Interviewer: The target is a STAS domain-containing protein from Vibrio, with this sequence: MDCLLPESLDISTVLDTTTQYQHWLTQASTLHINASEVVRVDAAGIQALTALFLTAKRNQIEVQLINPTNLLLEGISTLGLKEQFEKSNSVGE

The starting minibinder is: SKAFKKAIKEAYEAQKKALEEAENPNEEAIEILEKMKEALEKIADKEPPEEVIRIFGSPGNMAAGFIQLILNN

Backbone model:
Amino acid sequence: MDCLLPESLDISTVLDTTTQYQHWLTQASTLHINASEVVRVDAAGIQALTALFLTAKRNQIEVQLINPTNLLLEGISTLGLKEQFEKSNSVGE
Amino acid sequence: SKAFKKAIKEAYEAQKKALEEAENPNEEAIEILEKMKEALEKIADKEPPEEVIRIFGSPGNMAAGFIQLILNN
Repeated sequence: MDCLLPESLDISTVLDTTTQYQHWLTQASTLHINASEVVRVDAAGIQALTALFLTAKRNQIEVQLINPTNLLLEGISTLGLKEQFEKSNSVGE
Repeated sequence: SKAFKKAIKEAYEAQKKALEEAENPNEEAIEILEKMKEALEKIADKEPPEEVIRIFGSPGNMAAGFIQLILNN
């Protein structure tokens, strides 16, 4: 299932995107989270996205971040959350 | 910088308490909050407040969606 993120992942959109995330978690066992349009982020937006990935993994929903912008990747890395968005592999990887 | 770090700590403690009071505490979510708190504290020590706010937003607004999602699982 293809899920398009809005241009802003920040406090101005975080409640709306969180509601959308909860809906997506009920819709499919595989989510492709498309970040191609993301051009503004803050910690609230990145935290909410991290919660989506954590919740999906706990519920055995496959989740993948696709087309991340450099801005989003930099925000994720700065917050120390890079591992939370990597594909699930064996612990020994 | 000191006021900003205090706000980060207060937001973290409130969020951690909310997660710990849940019927089934989510230890992974608490660890994520700790990682983010530590990263923000380090950045707040090295950057002017306006730069930290530009990237991270106001501390009072942190984790607004995160807590909602975690508690509704």

Designer: Every structure and outcome here comes from computational prediction, with nothing measured in a lab.

Interviewer: What does L33V/I55R do to the binder?

Designer: The modelled interface improves, and this design becomes the parent sequence. In helix 2, V33 grazes target Q47, where leucine has no steady partner. In helix 3, R55 keeps isoleucine's light contact with target V41 and D42 but trades target A43 for T78. Binder A63 loses its backbone hydrogen bond to target Q47. These contacts don't explain the gain, and neither mutation can take sole credit.

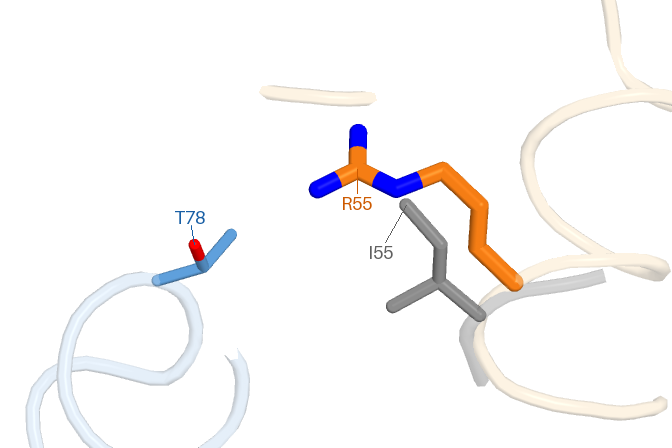
I55R beside target T78, with the old side chain gray, the new one orange and the target residue blue. The close-ups each come from a single predicted structure, whose polar contacts are dashed; the description keeps to bonds found in a majority of the models.

Interviewer: How does K35Y/F66T compare with that parent sequence?

Designer: It is predicted to destabilize the complex severely, leaving no reliable binding pose. In the parent sequence, K35 in helix 2 forms a salt bridge with target E83, and loop residue F66 rests against target Q47 and A51. Tyrosine removes the charge and threonine the aromatic ring, so either could be responsible. Neither is kept.

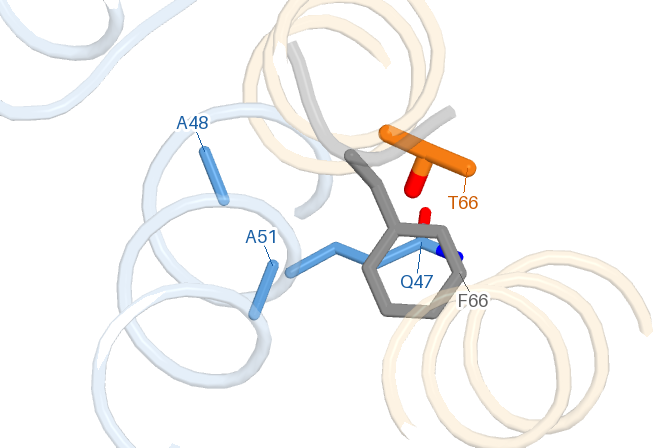
F66T laid onto the parent pose, with target Q47, A48 and A51.

Interviewer: And N26L, in the loop before the binder's helix 2?

Designer: The modelled interface deteriorates sharply, and the binder cannot be placed with confidence. N26 lies against target R58. Leucine is similar in size but nonpolar, so it may suit that charged neighbour, or the loop's shape, less well. Asparagine stays.

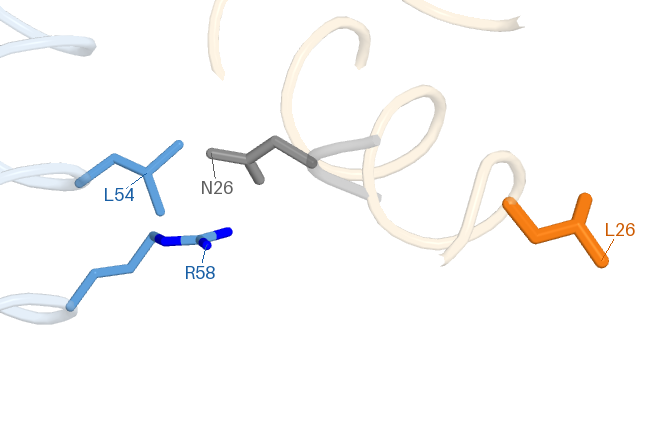
N26L laid onto the parent pose, with target L54 and R58.

Interviewer: What about F66D on its own?

Designer: It is predicted to destabilize the complex greatly and is discarded. No dependable pose emerges. Aspartate puts a short, charged group where the ring covers target Q47 and A51, probably sacrificing packing while adding the cost of burying a charge.

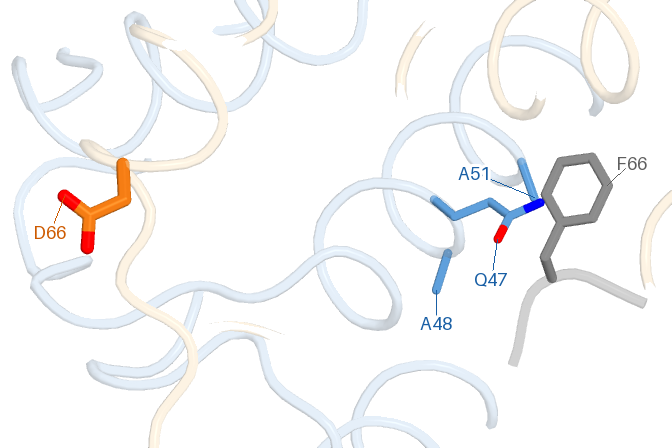
F66D laid onto the parent pose, with target Q47, A48 and A51.

Interviewer: How does F66H fare?

Designer: The modelled interface deteriorates heavily, so F66 remains. The pose shifts, and histidine meets target V14 and L15 instead of Q47 and A51. Binder F56 gains contact with target D42 but loses its backbone hydrogen bond with target A43, while binder N61 and M62 leave target I11 and A43, respectively. A smaller, more polar ring apparently cannot hold phenylalanine's place.

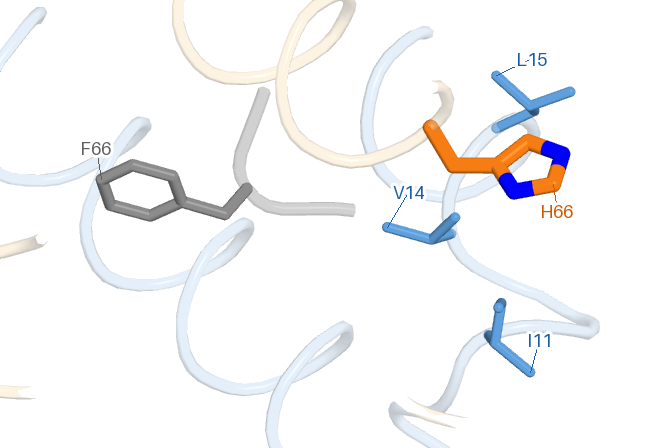
F66H with target I11, V14 and L15, the old binder laid onto the new pose.

Interviewer: What happens with Y12F, in the binder's helix 1?

Designer: This mutation is predicted to stabilize the complex, and it joins the parent sequence. Both rings only brush target Q47, so the contacts offer no explanation. Removing the hydroxyl may favor a nonpolar environment around the ring, but that is an inference.

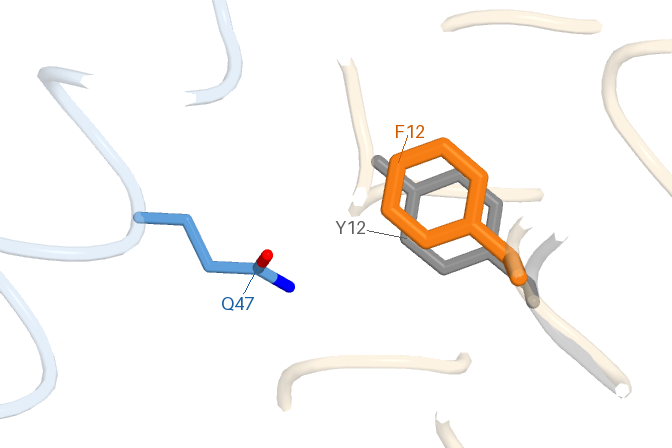
Y12F beside target Q47.

Interviewer: And I43L/L71V?

Designer: The modelled interface improves, and both mutations carry forward. In helix 2, L43 sits against target T78 as isoleucine does, while position 71 in helix 4 has no steady target contact either way. Binder R55 gains a hydrogen bond to target T78, and binder F56 adds packing against target A43 and G75, although binder N26 loosens from target R58. Leucine's different branching may let its neighbours settle closer, but L71V could also contribute.

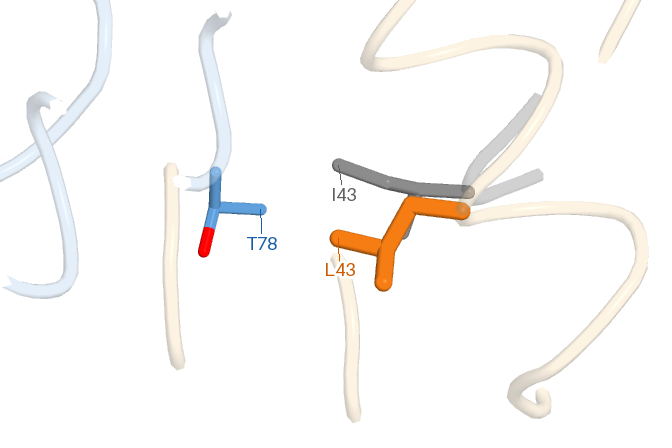
I43L beside target T78.

Interviewer: What is the prediction for I32A/Q68L?

Designer: The pair is predicted to destabilize the complex strongly and is dropped. I32 in helix 2 nestles among target T50, L81 and Q84, whereas alanine scarcely reaches L81. Q68 in helix 4 hydrogen-bonds to target Q22, which leucine's side chain cannot do. The pose shifts, with binder L43 and R55 losing their hold on target T78 and binder I67 leaving target V14. Lost bulk, lost polarity or both could be the cause.

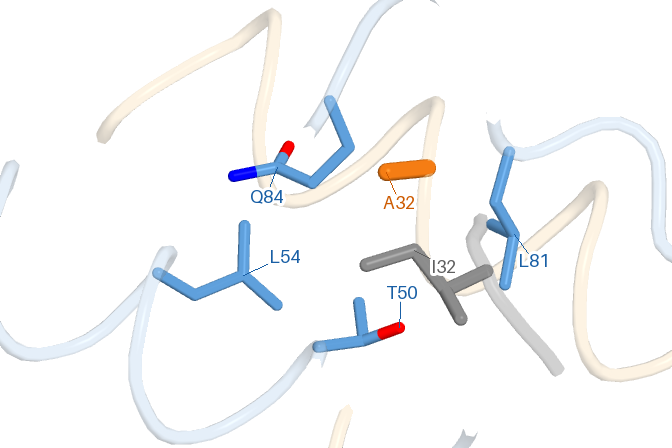
I32A with target T50, L54, L81 and Q84.

Interviewer: How about A39V/Q68N?

Designer: Here the modelled interface deteriorates greatly, and the parent sequence stands. V39 in helix 2 keeps alanine's contact with target L79, but the shorter N68 only skims target Q22, without the hydrogen bond. New contacts appear, including a backbone hydrogen bond from binder N24 to target R58. However, binder K35 loses its salt bridge with target E83, and binder M36 and L43 leave target A43 and T78, respectively. Valine may nudge the helix, though its effect cannot be separated from asparagine's.

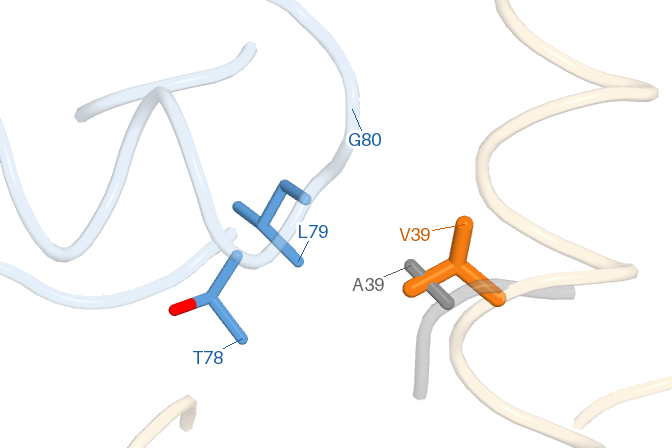
A39V with target T78, L79 and G80.

Interviewer: What does L43A do?

Designer: It is predicted to destabilize the complex by a wide margin, so leucine is retained. Alanine falls short of target T78. Binder F56 also loses packing against target A43 and G75, and binder G65 its backbone hydrogen bond to target Q47. New contacts with target L79 and T55 don't compensate. Leucine's bulk seems to support the surrounding interface as well as its own contact.

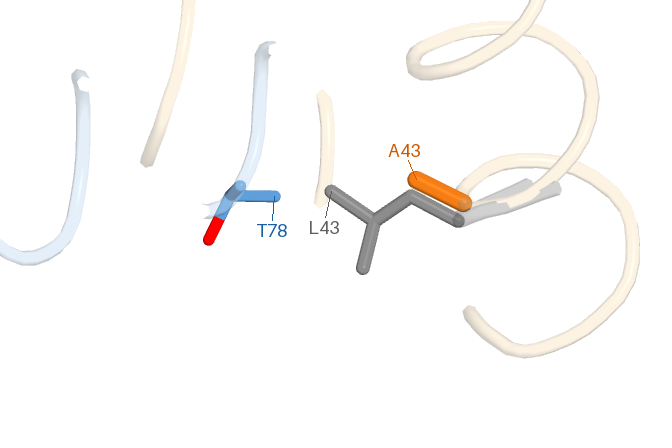
L43A beside target T78.

Interviewer: And N73E, at the binder's C-terminus?

Designer: The modelled interface deteriorates steeply, and the mutation is set aside. Asparagine lightly touches target T55 and R58, while glutamate lies along R58 and forms a salt bridge. Meanwhile, binder L43 and R55 lose their packing and hydrogen bond with target T78, and binder I67 leaves target V14. The new charge pair may draw the binder away from more useful contacts.

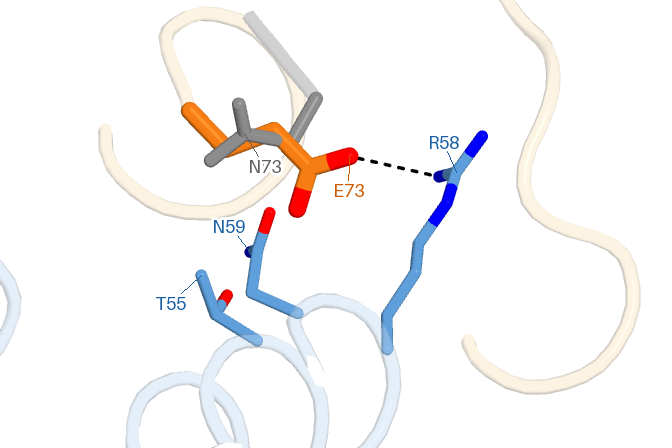
N73E with target T55, R58 and N59, the old binder laid onto the new pose.

Interviewer: Where does the F56T/L69E design stand?

Designer: It is predicted to destabilize the complex severely and is not kept. F56 in helix 3 contacts target A43, G75, T78 and L79, and L69 in helix 4 fits among target T18, Y21, Q22, A51 and T55. Each also makes a backbone hydrogen bond to the target. The pose moves, and neither replacement holds a steady contact. Threonine is probably too small and glutamate too polar, but their shares of the loss are unknown.

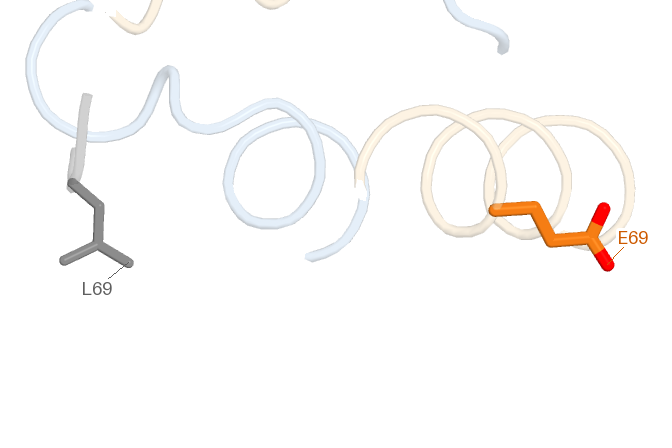
L69E, the old binder laid onto the new pose, with no target residue near enough to draw.

Interviewer: What about N26D?

Designer: The modelled interface deteriorates, so N26 stays. Aspartate turns a faint contact with target R58 into a salt bridge. Yet binder R55 and Q68 lose their hydrogen bonds to target T78 and Q22, and binder I67 parts from target V14. Since leucine also fares poorly here, asparagine may matter more for the loop's shape than for touching the target.

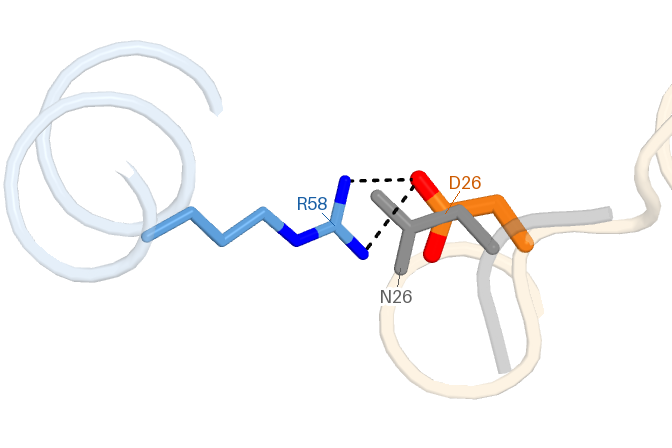
N26D beside target R58.

Interviewer: How does I67W, in the loop before the binder's helix 4, turn out?

Designer: It is predicted to destabilize the complex and is left out. Isoleucine covers target V14, L15 and T18, but tryptophan lies against Q47 and A51, the patch that binder F66 uses. Binder G65 and F66 lose their backbone hydrogen bonds to target Q47, and binder Q68 its bond to target Q22. The large ring may distort the loop, outweighing a new salt bridge between binder E28 and target K57.

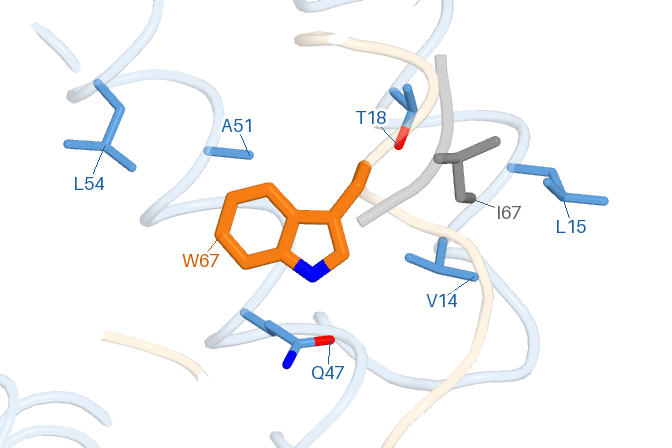
I67W with target V14, L15, T18, Q47, A51 and L54.

Interviewer: And F66Y?

Designer: With tyrosine the modelled interface deteriorates sharply, and the parent sequence is unchanged. The ring moves from target Q47 and A51 to V14, and the backbone hydrogen bonds from binder positions 65 and 66 to target Q47 disappear. Binder L43 and F56 also lose packing against target T78 and A43, respectively. The site seems not to accommodate even an added hydroxyl.

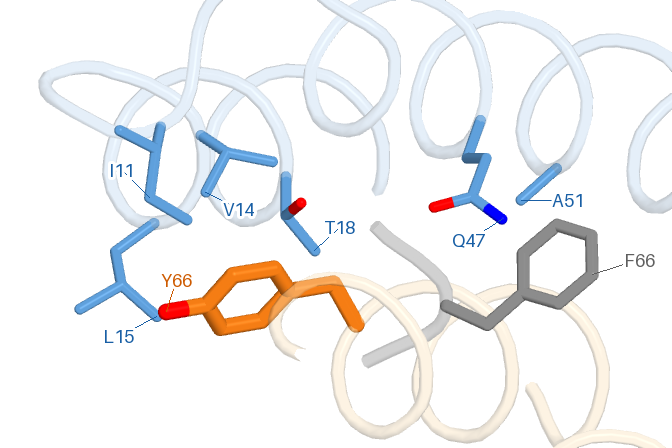
F66Y with target I11, V14, L15, T18, Q47 and A51.

Interviewer: What comes of F56S/F66S?

Designer: The pair is predicted to destabilize the complex greatly and is rejected. No trustworthy pose remains. Small, polar serines presumably cannot replace the ring of binder F56 against target A43, G75, T78 and L79, or that of binder F66 against target Q47 and A51. Position 66 is sensitive on its own, so this doesn't isolate the role of F56.

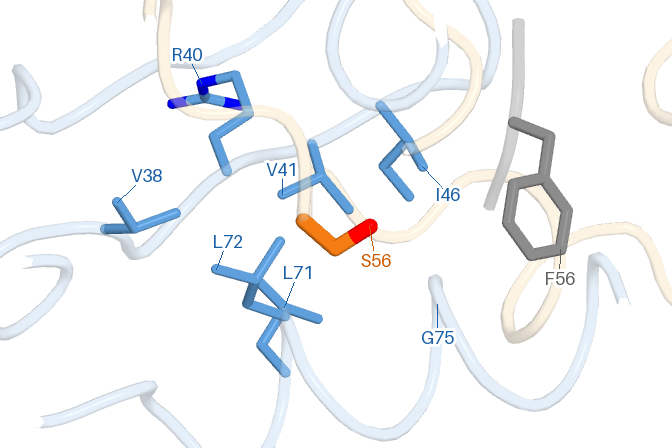
F56S laid onto the parent pose, with target V38, R40, V41, I46, L71, L72 and G75.

Interviewer: Which design is best overall?

Designer: It is Y12F/L33V/I43L/I55R/L71V, whose modelled interface improves greatly on the start and is predicted with confidence. Its sequence is: SKAFKKAIKEAFEAQKKALEEAENPNEEAIEIVEKMKEALEKLADKEPPEEVIRRFGSPGNMAAGFIQLIVNN

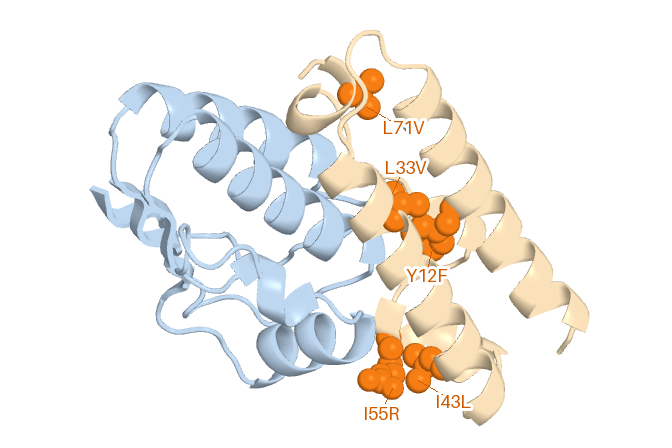
The final complex, with the target pale blue, the binder pale orange and side chains that differ from the start as orange spheres.

Interviewer: What does this target want from a binder?

Designer: The predictions favor closely fitted nonpolar side chains. The clearest case is binder F66 against target Q47 and A51, where aspartate, histidine and tyrosine each do far worse. Leucine at binder position 43 suits target T78 much better than alanine, and isoleucine at 67 suits target V14, L15 and T18 better than tryptophan. Binder I32, F56 and L69 also appear to carry the interface through nonpolar bulk, though the evidence comes from contacts and paired mutations.

Around that core, the favored design has hydrogen bonds from binder Q15 and the G65 and F66 backbone to target Q47, from the binder's F56 backbone to target A43, and from binder Q68 and R55 to target Q22 and T78. Positive charges at binder K35 and R55 meet target E83 and E74.

The predictions argue against shrinking the core residues, making them polar, or crowding the binder's loop at position 67. They also prefer neutral asparagine at binder positions 26 and 73, where acidic replacements gain a salt bridge with target R58 but lose contacts elsewhere.